Designing a Minibinder for a DUF2867 Protein

The target is a DUF2867 domain-containing protein from Burkholderiales, possibly just one domain of it: MTLLRCAPPIQSRIHQNLAGADFADCYQFADPWPEHTALQAYLALAARTPGWMNALMALRNQTVRLVGLKHLGGMAPNQPAKPADAYRMGERVGIFSLLHAQADEVILFDDDKHLRVELSLFKHQVQGRAMVSLSTVVHIHNRLGKVYMAVVGPVHQRIVPLMLAQVVHG

The starting design is a 68-residue minibinder: HYTLAERFIKFLLRQFYRLAKKMRDRGVEDFTEEMFEIVVEAFRYAAEKNGISEETFEKLRREVEREI

The site on the target is mostly helical and largely nonpolar. One stretch runs from Pro50 to Gly73 and includes Trp52, Ala55 and Leu59. Another runs from Arg143 to Gln166 and includes Val151, Pro154 and Val155.

All structures and outcomes here are computed, not measured. Each mutant carries edits to the binder and is compared with the parent sequence, the best design so far. At the outset, the binder cannot be placed reliably on the target.

1. Relative to the parent sequence, the mutant with Leu19 to Tyr, Asp30 to Gly, Ala42 to Leu and Glu54 to Asp is predicted to bind worse. Neither design has a dependable pose, so contacts cannot explain the difference. The edits are dropped.

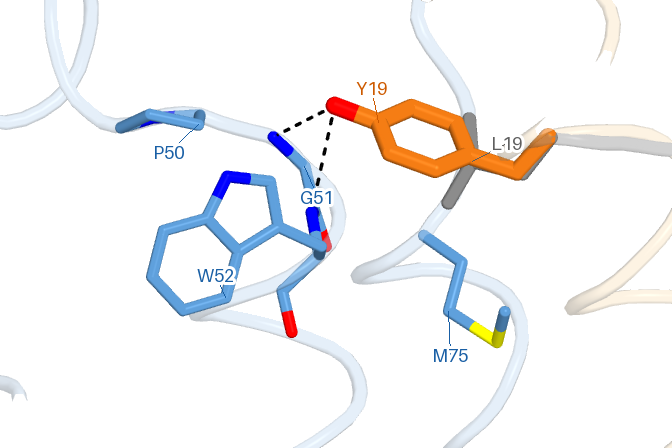
Leu19 to Tyr near target Gly51 and Trp52, with the old binder laid onto the new pose; old side chains are gray, new ones orange and target residues blue. Dashes in these pictures mark polar contacts in a single prediction; the text follows the consensus of the predictions, so the two can differ.

2. When it comes to Met35 to Asp, predicted binding gets better. The binder now takes a definite position, with Asp35, in its second helix, against target Trp52. A short polar side chain may suit the edge of that ring, though the contact alone does not explain the gain. This becomes the parent sequence.

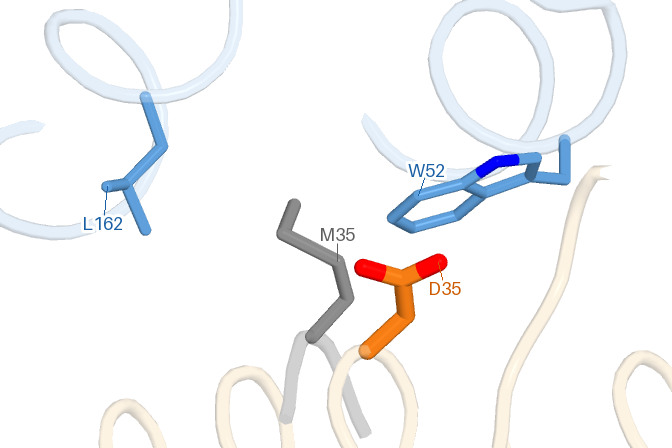
Met35 to Asp, with target Trp52 and Leu162.

3. What Ala42 to Leu does is reduce predicted binding. Ala42, in the second helix, nestles against target Val155, Arg158 and Ile159, and with leucine the pose becomes uncertain. The likely lesson is that a nonpolar spot can still be too tight for a larger nonpolar residue. Alanine stays.

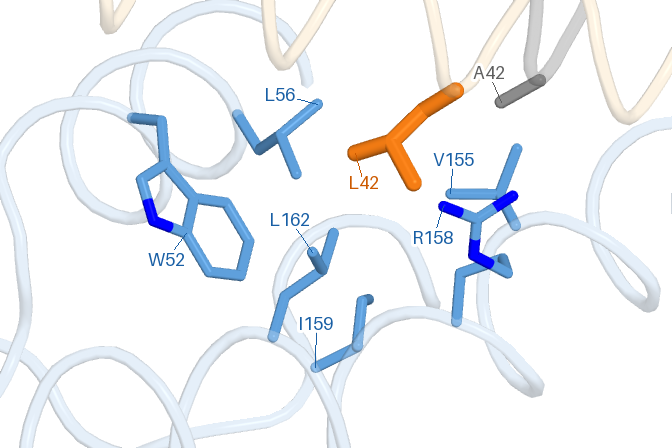
Ala42 to Leu, with target Val155, Arg158 and Ile159.

4. Against the parent sequence, Phe8 to Tyr with Ile38 to Val is expected to bind about the same. Tyr8, in the first helix, keeps the ring's contacts with target Tyr148 and Val151 and adds a hydrogen bond to target Gln62. Ile38 rests on target Leu162, while the shorter valine only grazes it and Ile159. A gain and a loss may cancel; neither edit is kept.

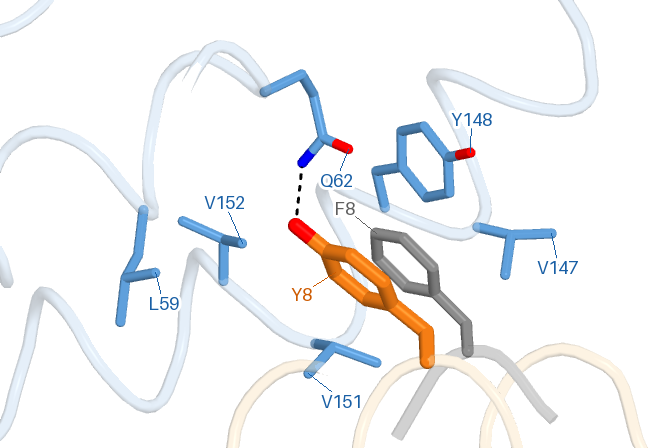
Phe8 to Tyr, with target Gln62, Tyr148 and Val151.

5. With Asp35 to Glu, modelled binding gets worse. Both residues lie against target Trp52 and carry the same charge, so length is the likely issue. Glutamate and the original methionine are both longer than aspartate, and both fare worse. Asp35 remains.

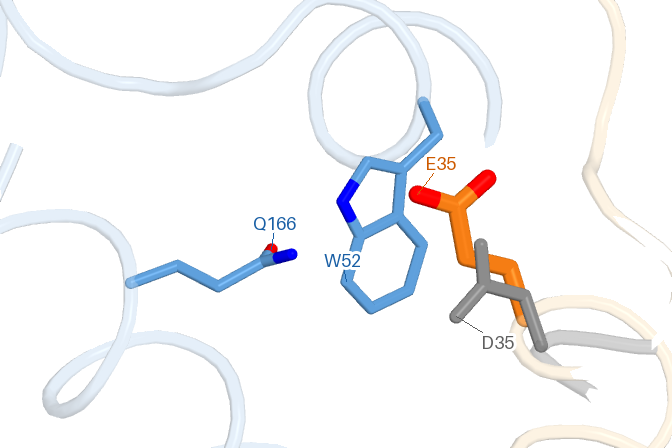
Asp35 to Glu, with target Trp52 and Gln166.

6. The effect of Phe43 to Tyr is to weaken predicted binding. Either ring, projecting from the second helix, meets target Val155, and binder Leu12 even gains a contact with target Val151. The contacts leave the loss unexplained, but a hydroxyl may be costly to bury in such oily surroundings. Phenylalanine stays.

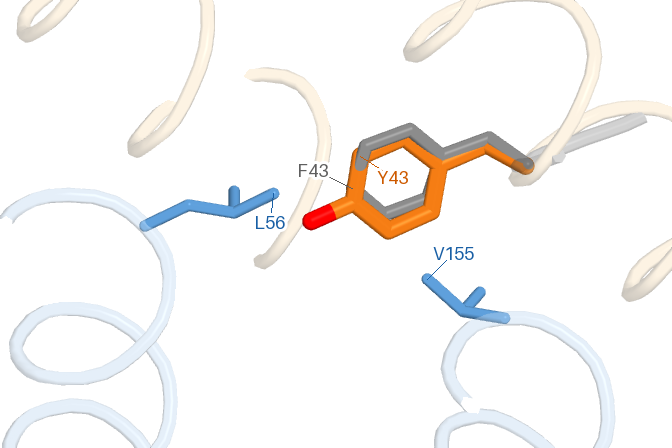
Phe43 to Tyr, with target Leu56 and Val155.

7. Compared with the parent sequence, Ile9 to Tyr, Phe43 to Glu and Tyr45 to Glu together are predicted to bind far worse. The original residues cover target Val151, Val155, and Pro154 with Arg158, respectively, and the mutant has no reliable pose. Trading aromatic rings for charges on a mostly nonpolar surface is a plausible cause, but so is crowding at position 9. All are discarded.

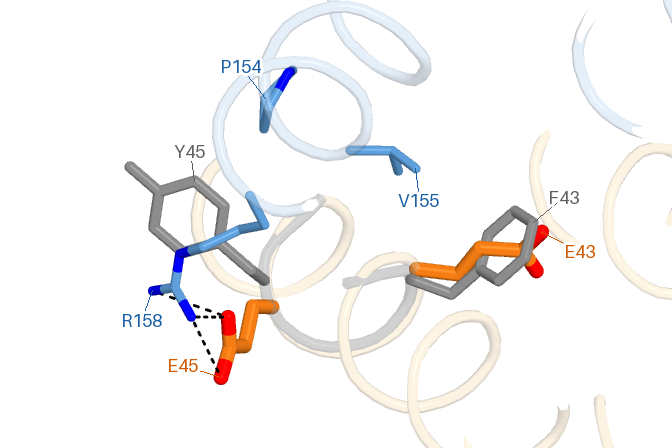
Tyr45 to Glu and Phe43 to Glu, with target Pro154, Val155 and Arg158.

8. As for Glu6 to Gly with Lys22 to Arg, computed binding improves. Neither first-helix position touches the target consistently, before or after, so the contacts offer no explanation. Both edits enter the parent sequence.

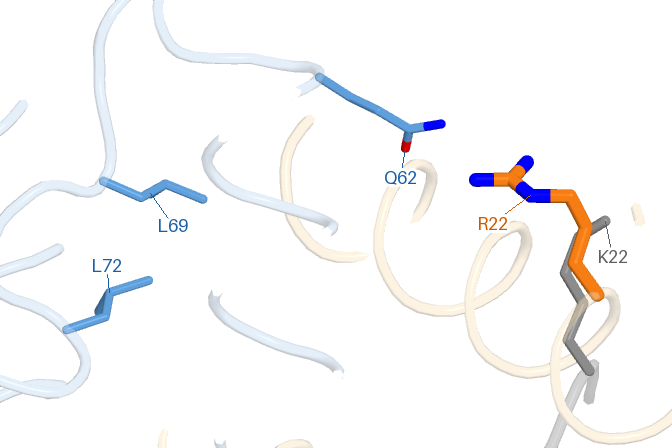
Lys22 to Arg, with target Gln62, Leu69 and Leu72.

9. What Phe16 to Asp, Leu19 to Gln and Phe43 to His do is sharply reduce predicted binding. In the parent sequence, Phe16 brushes target Leu59, Leu19 sits on target Ala55 and Phe43 on target Val155. The mutant cannot be placed with confidence, presumably because polar groups replace so much hydrophobic surface. None is carried forward.

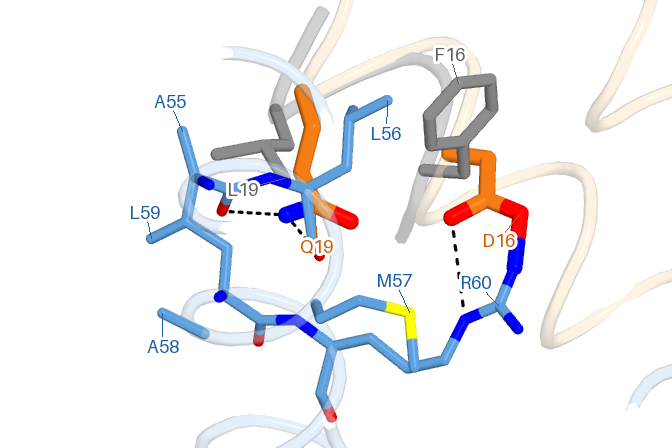
Leu19 to Gln and Phe16 to Asp, with target Ala55, Leu56 and Leu59.

10. Relative to the parent sequence, Ala5 to Ile with Met23 to Ala is expected to bind better. Ala5, early in the first helix, lightly touches target Val147 and Val151; isoleucine also reaches target Ala150, still lightly. Position 23 makes no lasting contact either way. Extra nonpolar coverage may help, though the edits cannot be separated. Both are kept.

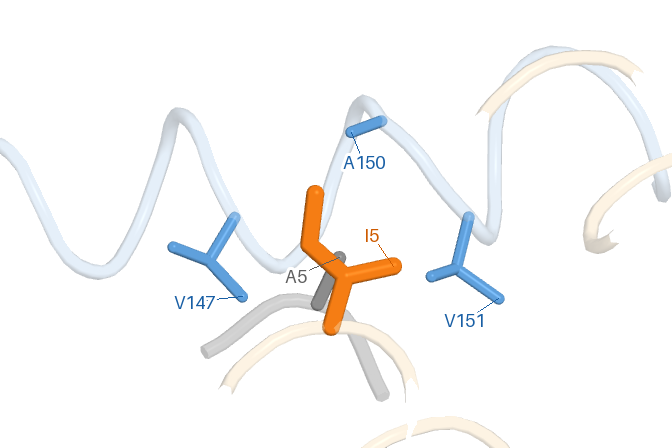
Ala5 to Ile, with target Val147, Ala150 and Val151.

11. When it comes to Ile9 to Trp, Arg26 to Leu, Val28 to Tyr and Asn50 to Trp, predicted binding gets far worse. The loop positions, 26 and 28, have no stable contacts to lose. Ile9, however, rests on target Val151, and Asn50, in the second helix, hydrogen-bonds to the backbone of target Ala150. The pose is no longer dependable, perhaps because the bulky tryptophans disrupt these close fits. The parent sequence stands.

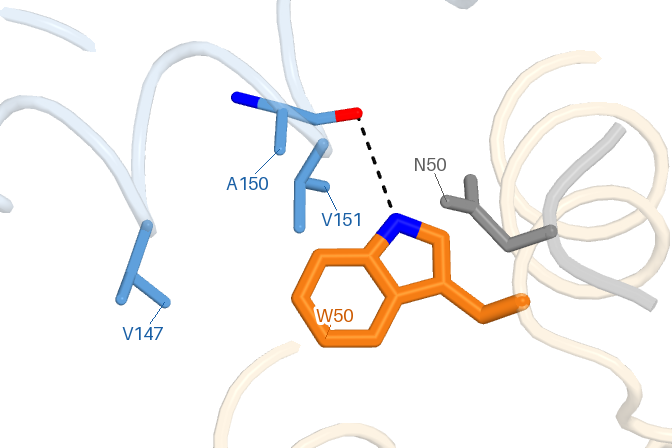
Asn50 to Trp, with target Val147, Ala150 and Val151.

12. Together, Phe8 to Met, Ile9 to Pro and Ala46 to Val greatly reduce modelled binding. All the original residues meet target Val151, with Phe8 also on target Val147 and Tyr148, and Ala46 on target Pro154. No reliable pose survives. Proline may distort the first helix, and valine may crowd the second against the target. The edits are dropped.

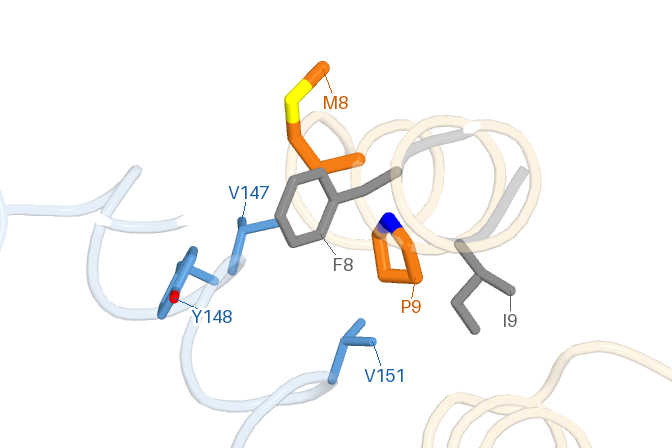
Phe8 to Met and Ile9 to Pro near target Val147, Tyr148 and Val151, with the mutant laid onto the parent sequence's pose.

13. Against the parent sequence, Leu19 to Glu with Asp30 to Glu is predicted to bind worse. Position 19 keeps target Ala55 but trades target Leu72 for Ala58 and a hydrogen bond to Gln62. In the binder's loop, position 30 loses its glancing contacts with target Pro50 and Trp52, keeping only Gly51. The new hydrogen bond seems not to repay the lost packing, and neither edit stays.

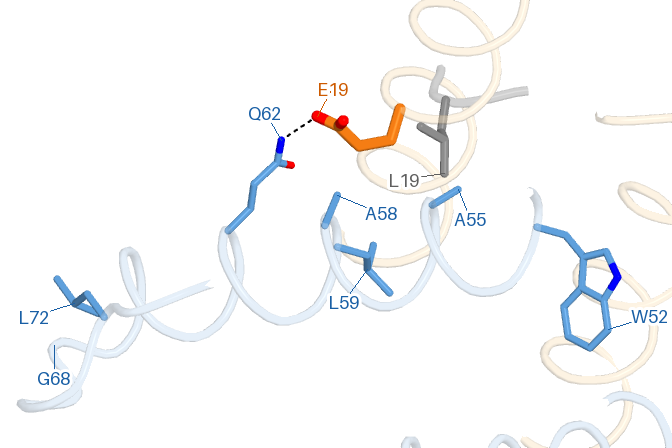
Leu19 to Glu, with target Ala55, Ala58, Gln62 and Leu72.

14. With Phe8 to Ala, Gln15 to Met and Leu19 to Ile, computed binding gets better. Ala8 gives up target Tyr148 and only skims Val147 and Val151, but binder Leu12 picks up the Tyr148 contact. Met15 meets target Leu59 as glutamine does, now with a nonpolar side chain. Ile19 holds target Ala55 and Leu72 and adds Trp52. The first helix may match this oily surface better overall, and all three edits are adopted.

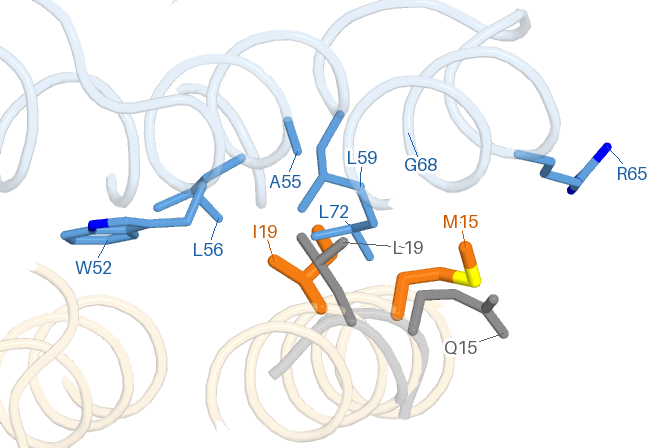
Leu19 to Ile and Gln15 to Met, with target Trp52, Ala55, Leu59 and Leu72.

15. What Asp25 to Glu, Arg26 to Pro, Ile38 to Leu and Glu41 to Asp do is boost predicted binding. Positions 25 and 41 make no steady contact, while Leu38 sits more firmly on target Leu162 than isoleucine does. Pro26 gives up arginine's hydrogen bond to the backbone of target Gly73, but binder Glu29 gains hydrogen bonds to the backbone of target Gly51 and Trp52. Proline may reshape the loop to allow this, though no edit is tested alone. The whole set is kept.

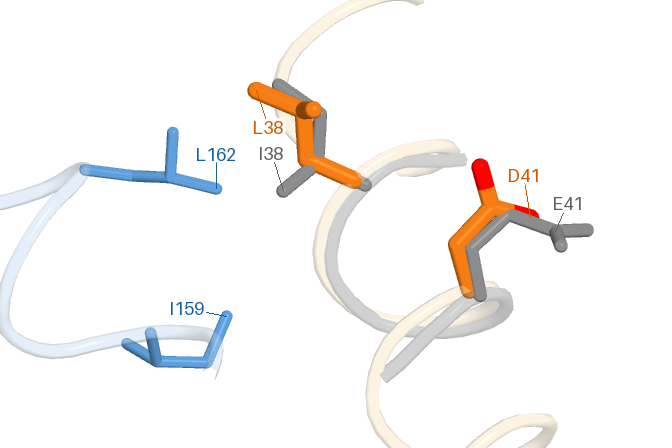
Ile38 to Leu and Glu41 to Asp, with target Ile159 and Leu162.

16. Relative to the parent sequence, Glu29 to Trp with Ala42 to Ser is expected to bind worse. Trp29 still lies on target Gly51 and Trp52 and reaches Gly73, but loses the backbone hydrogen bonds. Ser42 brings a hydroxyl against target Val155, Arg158 and Ile159. Either change could outweigh the added contacts, which include binder Arg18 on target Leu69. Both are discarded.

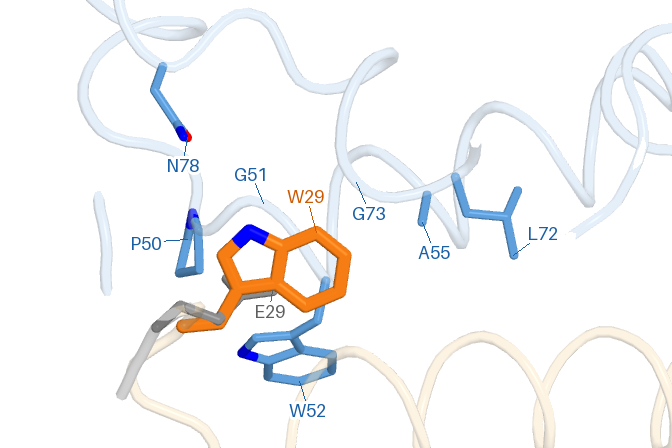
Glu29 to Trp, with target Gly51, Trp52 and Gly73.

17. As for Ile5 to Met with Glu29 to Met, predicted binding gets worse. Position 5 stays on target Val147, and Met29 keeps the packing on target Gly51 and Trp52 without the hydrogen bonds. Losing those bonds a second time points to the carboxylate as the useful feature, although each test includes another edit. The parent sequence is unchanged.

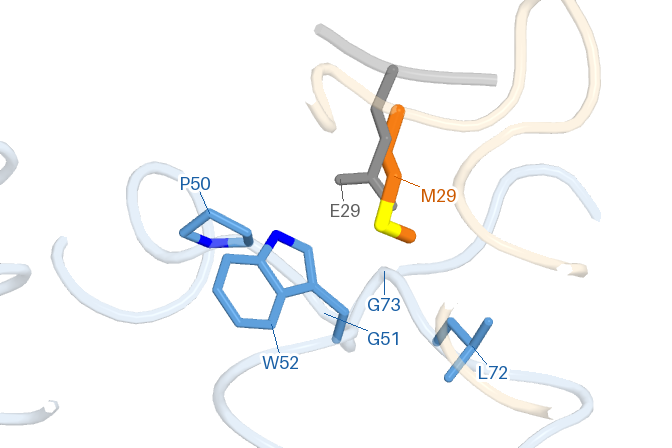
Glu29 to Met, with target Gly51 and Trp52.

The best design overall is mutant 15, which has a confidently modelled interface and is predicted to bind far better than the start: HYTLIGRAIKFLLRMFYRIAKRAREPGVEDFTEEDFELVVDAFRYAAEKNGISEETFEKLRREVEREI

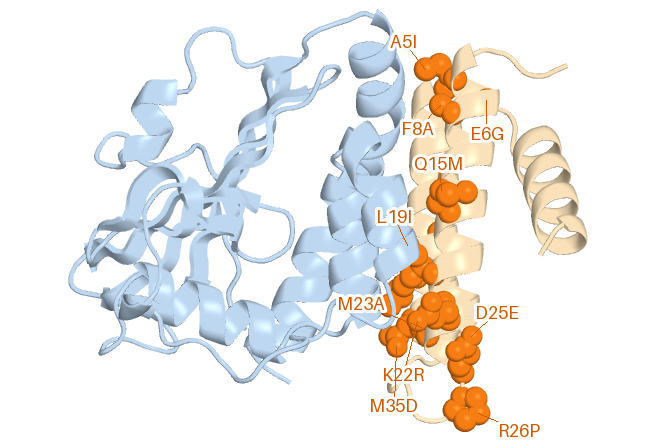
The final complex, with the target pale blue, the binder pale orange and side chains that differ from the start as orange spheres.

The predictions favor a largely nonpolar face built from two binder helices. On the first, Leu4, Ile5, Ile9 and Leu12 cover target Val147 and Val151, while Met15 and Ile19 cover the patch around target Leu59 and Leu69. On the second, Leu38 meets target Leu162, Val39 meets target Trp52 and Leu56, and the rings of Phe43 and Tyr45 lie on target Val155 and Pro154, respectively. Small residues appear to suit positions 42 and 46, where the helices approach closely.

The favored polar residues are specific: a short Asp35 beside target Trp52, Glu29 bonding to the backbone of target Gly51 and Trp52, and Asn50 bonding to the backbone of target Ala150. The predictions argue against extra bulk at position 42, a longer side chain at 35 and a hydroxyl on the ring at 43. Less certainly, since these edits come in groups, they also disfavor large rings or proline at 9, polar residues at 19 and 43, and giving up the carboxylate at 29.